# Side-chain edits to a minibinder against 2-oxo-4-hydroxy-4-carboxy-5-ureidoimidazoline decarboxylase

The target was a bacterial 2-oxo-4-hydroxy-4-carboxy-5-ureidoimidazoline decarboxylase.

Target sequence: MDVQTLNECDRSEFVRVLGEIFEHSPWVAKGVVDDRPFAARADLHGAMVAVVRRADPEAHLTLIRAHPDLGARVRLSTSSTAEQASAGLDQMPEAEFRRFHDLNSRYRERFAFPFIIAVRDTTHAGILEAFERRLGNNRDEEIRTALEQIERIAEIRLEQLLPAIALA

Starting binder: NSDEERERFMKRRMNSLWRQVKRMEERAKEDPSYFENPEIKDRYIDLLEELFGAIKEYFDWKEELAQQ

Predicted complex (target, then binder):
């Protein structure tokens, strides 16, 4: 699918296709449908980000809370990707796994919303570092950081939906 | 008992996922272009998501046992 298809489709199809780019928040797609035509994917993403940024604080919290906890999505969408290796139990990094659990628990306790990070941009170590850094934020800072990650996740979702046109 | 069997299963799953994540990260250190392949990157992301889900499931279960 490309941006031009979205420029030309009816309003209901536009919202149907783009409604989950922001997690369970079709109001973002509804907020940009009348800004058509979009010249490129980046212009569509920028328009959607502007809708989110203009929204009131309660809409921001609703959007943030619509996201699953890190790792919860796997239990709903895929069971086919796990490759089991015959790994020895004596090499389990239990301290590292407990550290992740403790960081996530402290995050949920402090902010009362899920930790949101664009996993495609990082590694296991990067996620733990981000937890530690972001636990130091005040609430307003962390809301802005979470929204920035949501905007990046939306960009990635748009790239997958509207890939750069290959000459095929 | 069944609790011990479940714990061994959950630990084995976390260990397997962890080893796969670390193997891919070591490959990326050896080859800076490794994660430019979208299929490899997608697999790495899937493994990370599964690992964090498995960790959460394990410690949630341990906390439930402690409340019994």
């Amino acid at each position: 699918m490309d941006v031009q298809t979205l420029n030309e489709c009816d309003r209901s199809e536009f919202v149907r296709v783009l409604g989950e780019i922001f997690e369970h928040s079709p109001w973002v797609a509804k907020g940009v449908v009348d800004d058509r035509p979009f010249a490129a994917r980046a212009d569509l993403h920028g328009a959607m980000v502007a809708v989110v940024r203009r929204a009131d604080p309660e809409a921001h919290l609703t959007l943030i809370r619509a996201h699953p906890d890190l790792g919860a999505r796997v239990r709903l969408s895929t069971s086919s990707t796990a490759e089991q290796a015959s790994a020895g139990l004596d090499q389990m990094p239990e301290a590292e796994f407990r550290r992740f659990h403790d960081l996530n628990s402290r995050y949920r306790e402090r902010f009362a919303f899920p930790f949101i990070i664009a996993v495609r941009d990082t590694t296991h170590a990067g996620i733990l570092e981000a937890f530690e850094r972001r636990l130091g934020n005040n609430r307003d800072e962390e809301i802005r950081t979470a929204l920035e990650q949501i905007e990046r996740i939306a960009e990635i979702r748009l790239e997958q939906l509207l890939p750069a046109i290959a000459l095929a | 008992n069944s609790d011990e069997e479940r714990e061994r299963f959950m630990k084995r799953r976390m260990n397997s996922l962890w080893r796969q994540v670390k193997r891919m990260e070591e490959r990326a250190k050896e080859d800076p272009s490794y994660f430019e392949n979208p299929e490899i990157k997608d697999r790495y992301i899937d493994l990370l998501e599964e690992l964090f889900g498995a960790i959460k499931e394990y410690f949630d279960w341990k906390e439930e046992l402690a409340q019994q």

Nothing was tested at the bench; all structures and effects on binding are computed predictions.

## 1. E49Q and I55V

The edits E49Q and I55V left predicted binding essentially unchanged, and the starting design remained the baseline. In the binder's second helix, Gln49 kept the glutamate's hydrogen bond to the backbone of target Gly71, a bond that requires no charge. Val55, though smaller than isoleucine, still rested against target Phe97 and Phe100.

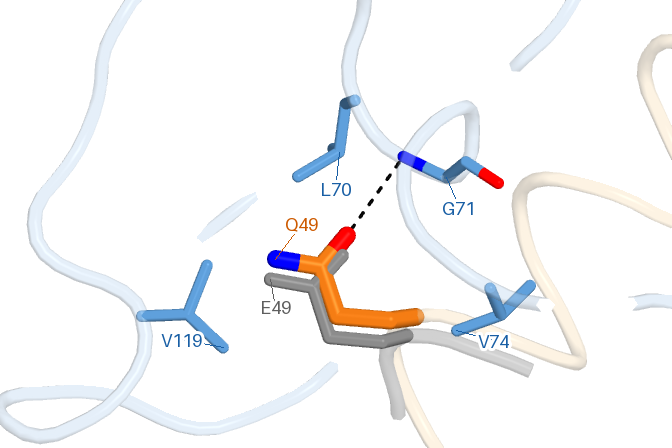
E49Q beside target Leu70, Gly71, Val74 and Val119, with the old side chain gray, the new one orange and target residues blue. Dashes in these pictures mark polar contacts in a single prediction; the description keeps to bonds found in a majority of the models.

## 2. K41Y and F52H

Predicted binding was greatly reduced by K41Y with F52H, and both were discarded. Tyr41 preserved the lysine's contacts with target Arg120. Binder Phe52 had sat among target Leu70, Phe100, His124 and Ile127; histidine hydrogen-bonded to His124 but lost Leu70, while binder Tyr44 lost its contacts with target Thr123 and His124. A polar ring probably suited this largely hydrophobic site poorly, although neither edit was tried alone.

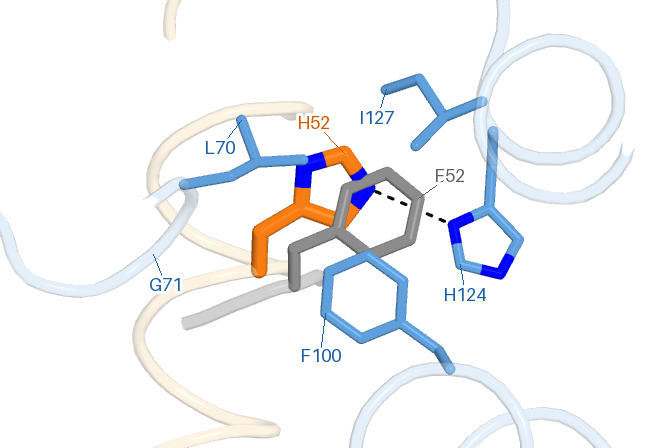
F52H among target Leu70, Phe100, His124 and Ile127.

## 3. P38F and K56N

Together, P38F and K56N improved predicted binding and became the baseline. In the second helix, Pro38 had only grazed target Arg120, whereas the broad phenylalanine ring lay against both Arg120 and Gln160. Asn56 replaced the lysine's marginal contact with target Asp69 by a hydrogen bond to the Leu70 backbone. Either edit could have supplied the gain.

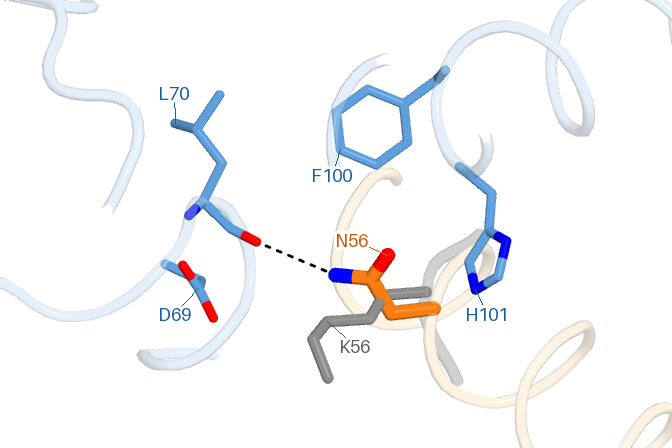
K56N near target Asp69, Leu70, Phe100 and His101.

## 4. D42R and I55L

D42R combined with I55L sharply reduced predicted binding, so the baseline stood. Binder Asp42 had formed a salt bridge with target Arg120, but arginine, carrying the same charge as that partner, found no stable contact. Leu55 still met target Phe97 and Phe100. The charge reversal was the more evident explanation, though leucine's different branching may also have mattered.

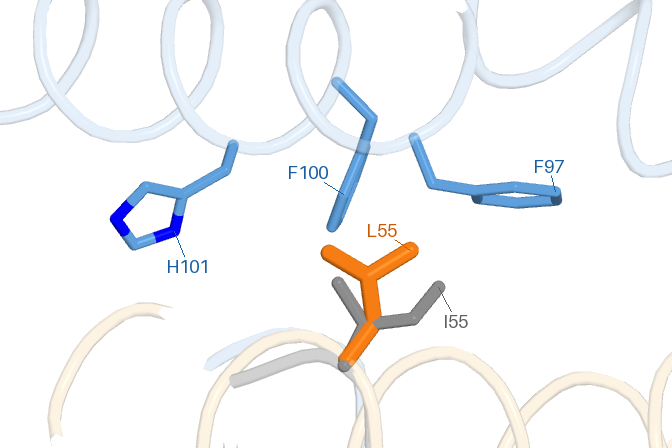
I55L against target Phe97, Phe100 and His101.

## 5. N15A and E25Q

With N15A and E25Q, predicted binding stayed about level, and neither edit was kept. Both lay in the first helix. Ala15 touched target Gln91 in place of the asparagine's partners, Leu89 and Met92. Gln25 lost the glutamate's hydrogen bond to the backbone of target His124, suggesting that this bond was dispensable, at least in this pairing.

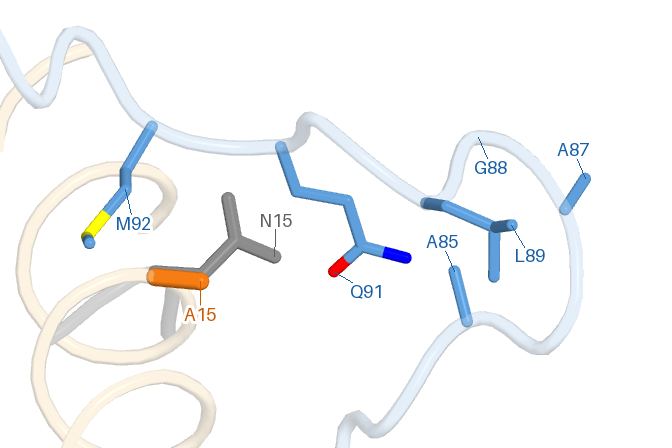
N15A near target Ala85, Leu89, Gln91 and Met92.

## 6. Y58I

The single edit Y58I reduced predicted binding and was dropped. Tyr58, in the second helix, had only brushed target Glu94, and isoleucine made no lasting contact. Binder Lys62 gained a salt bridge with Glu94 but also approached the like-charged target Arg98, and binder Lys41 lost a hydrogen bond to the target Thr122 backbone. These shifts did not clearly explain the decline.

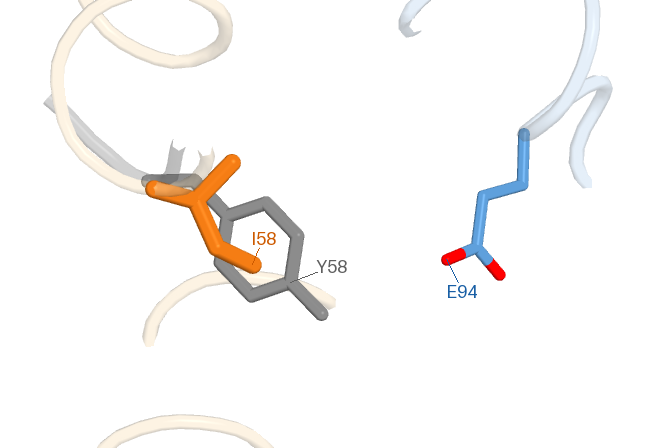
Y58I near target Glu94.

## 7. M14R and G53Y

M14R and G53Y made no appreciable difference to predicted binding, and the baseline was retained. Binder Met14 had lain against target Met92 and Phe97; arginine kept Phe97 and traded Met92 for a salt bridge with Glu94. Tyr53 leaned on target Gly71, which the glycine had scarcely reached. Other packing contacts appeared and disappeared, so gains and losses may have cancelled.

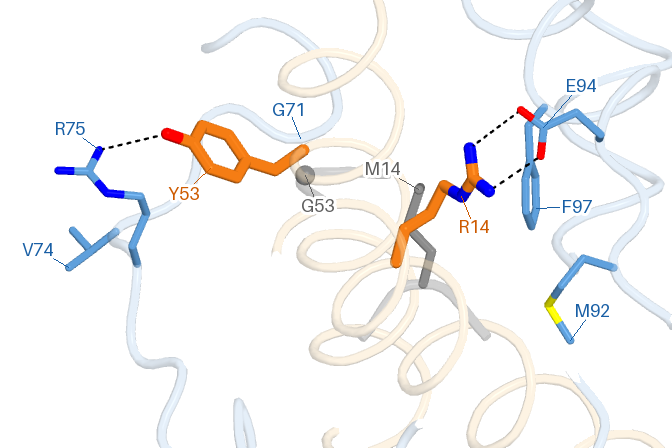
M14R and G53Y with target Gly71, Val74, Met92, Glu94 and Phe97.

## 8. N56E

Predicted binding improved with N56E, which was carried into the baseline. The asparagine had hydrogen-bonded to the backbone of target Leu70. Glutamate instead lay along target Phe100 and His101, hydrogen-bonded to His101 and Asn104, and formed a salt bridge with Arg108. Its extra length and negative charge appeared to suit this polar patch, outweighing the loss of binder Phe38's contacts with the target.

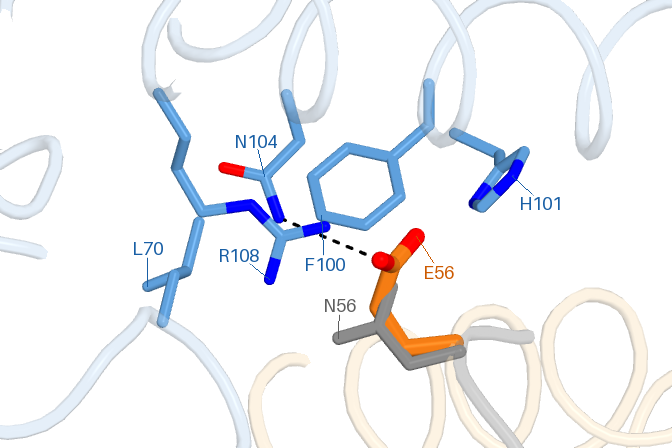
N56E with target Leu70, Phe100, His101, Asn104 and Arg108.

## 9. N15L and E49D

The pair N15L and E49D improved predicted binding, and both entered the baseline. Asn15 had by then only glancing contacts, whereas leucine set a hydrophobic side chain against target Ala85 and Leu89. Asp49 kept the hydrogen bond to the target Gly71 backbone, added one to the Arg73 backbone, and nestled against both residues. The shorter acid may have fitted this loop more closely, but the two contributions were not separated.

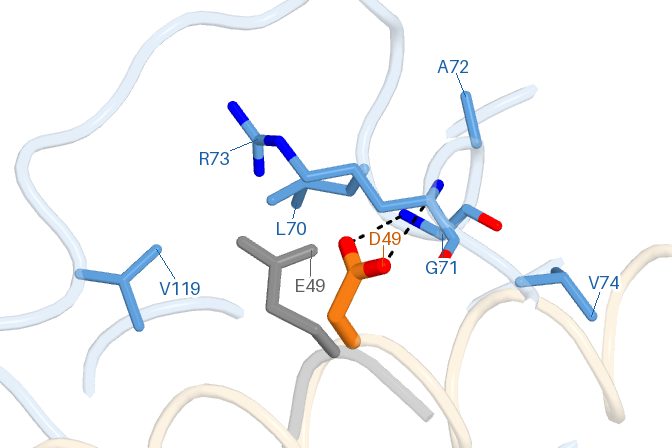
E49D beside the target loop containing Gly71, Ala72, Arg73 and Val74.

## 10. E56Q

E56Q reduced predicted binding, and the baseline kept its glutamate. Glutamine preserved the hydrogen bonds to target His101 and Asn104 but lost the Arg108 salt bridge and the packing against Phe100 and His101. Because the two side chains are nearly the same size, the comparison pointed to the value of the negative charge.

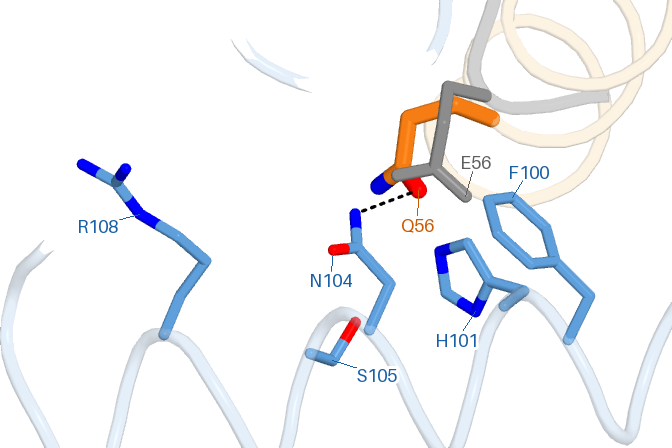
E56Q with target Phe100, His101, Asn104 and Arg108.

## 11. E56R

Under E56R, predicted binding was reduced, and the edit was set aside. Arginine gave up the glutamate's contacts and hydrogen-bonded to the backbone of target Leu70 and Gly71. A positive side chain could not pair with target Arg108, and, as with asparagine earlier, backbone bonding seemed a poorer alternative.

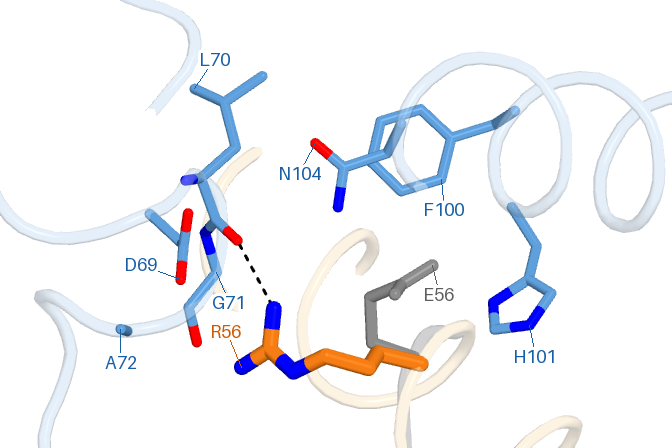
E56R near target Leu70, Gly71, His101 and Asn104.

## 12. W18K and F59M

Introducing W18K and F59M reduced predicted binding, leaving the baseline in place. Trp18, in the first helix, had spanned target Pro93, Glu96, Phe97 and His124. Lysine formed a salt bridge with Glu96 and still touched Phe97, but lost the others. Met59 retained the phenylalanine's partners, target Phe97, Arg98 and His101. Losing the broad indole surface was the likelier cause, though it was not isolated.

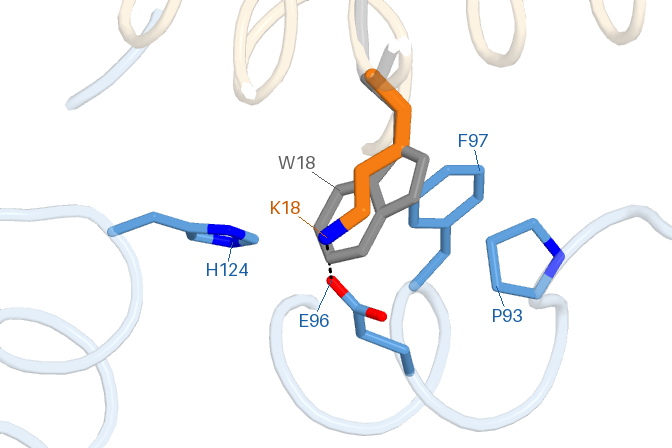
W18K with target Pro93, Glu96, Phe97 and His124.

## 13. I55Y

A large reduction in predicted binding followed I55Y, which was rejected. Tyrosine kept the isoleucine's contacts with target Phe97 and Phe100 and added a hydrogen bond to His124. However, binder Trp18 lost contact with target Glu96 and His124. The bulky, hydroxyl-bearing ring probably crowded a site where the much smaller valine had been tolerated.

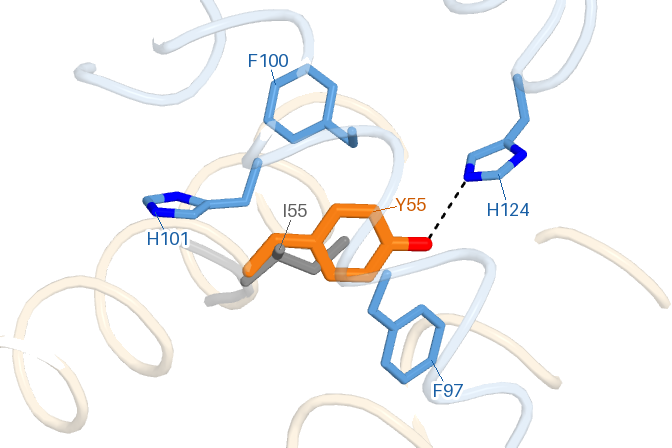
I55Y among target Phe97, Phe100, His101 and His124.

## 14. Y44W and L51K

Predicted binding was little changed by Y44W and L51K, and they were not adopted. Trp44 lost the tyrosine's hydrogen bond to the target His124 backbone but covered Val119 and His124 as well as Thr123. Lys51 exchanged the leucine's contact with target Phe97 for a salt bridge with Glu96 and a hydrogen bond to His124. Binder Trp18 lost its packing against those last two residues, which may have offset any benefit.

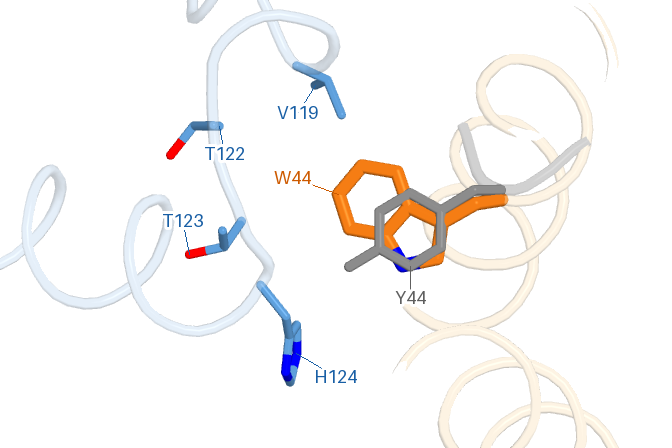
Y44W beside target Val119, Thr122, Thr123 and His124.

## 15. M14E and W18V

M14E with W18V reduced predicted binding substantially, and the baseline held. Binder Glu14 kept target Met92 but lost Phe97, and valine retained only Phe97 of the tryptophan's partners. Farther away, the salt bridge between binder Glu56 and target Arg108 disappeared. Plausibly, valine was too small and an acid was unwelcome near target Glu94, where arginine had paired, but the effects could not be apportioned.

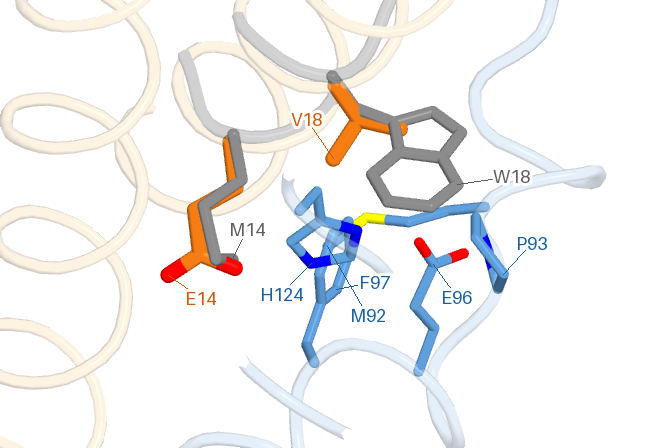
W18V and M14E with target Met92, Pro93, Glu96, Phe97 and His124.

## 16. E25M

On its own, E25M greatly reduced predicted binding and was not kept. Methionine touched target Thr123 instead of hydrogen-bonding to the His124 backbone, and binder Trp18 lost contact with target Glu96. Glutamine had lost the same bond without evident cost in round 5, so that loss did not account well for the result. The position may prefer a polar side chain.

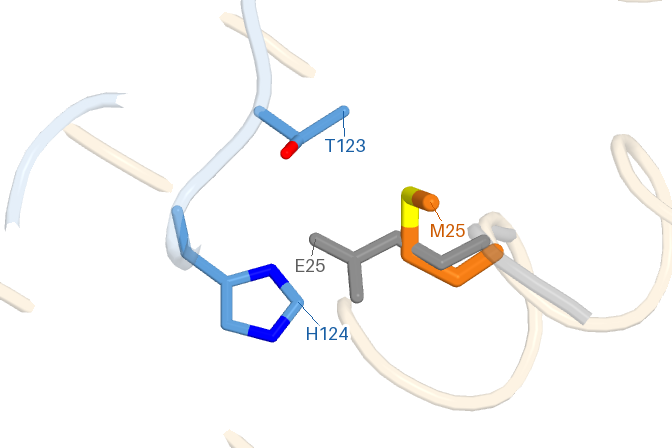
E25M near target Thr123 and His124.

## Final design and what the target favored

The best design was the baseline from round 9, carrying N15L, P38F, E49D and K56E relative to the start. Its predicted binding was greatly improved, and its interface was modelled with confidence.

Final binder: NSDEERERFMKRRMLSLWRQVKRMEERAKEDPSYFENFEIKDRYIDLLDELFGAIEEYFDWKEELAQQ

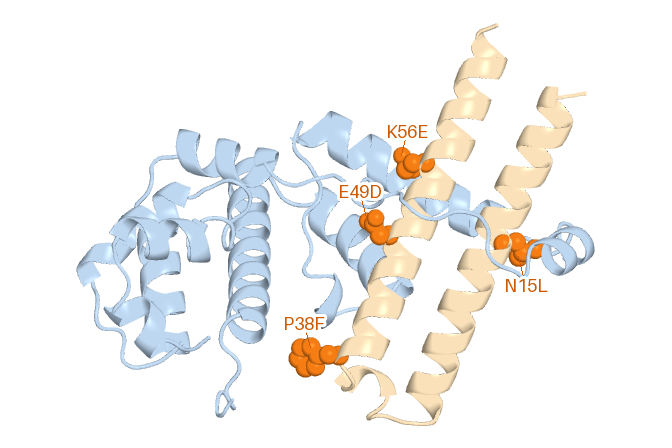
The final complex, with the target pale blue, the binder pale orange and side chains that differ from the start as orange spheres.

The predictions favored a hydrophobic center over target Phe97 and Phe100, with a broad aromatic at binder position 18, phenylalanine at 52 and a compact aliphatic residue at 55. Binder Leu15 against target Ala85 and Leu89, and binder Phe38 against target Arg120, extended the packing, though each arrived with another edit.

Around this center, the predictions favored acids on the binder: Glu56 facing target His101, Asn104 and Arg108, Asp42 facing target Arg120, and Asp49 along the backbone of target Gly71 and Arg73. The evidence was strongest for Glu56, which outperformed asparagine, glutamine and arginine in single edits.

The predictions argued against tyrosine at binder position 55, methionine at 25, isoleucine at 58 and removal of the negative charge at 56. Paired edits also counted, less certainly, against arginine at 42, histidine at 52 and smaller replacements for Trp18. An added hydrogen bond or salt bridge generally did not improve predicted binding when it came at the expense of the central packing.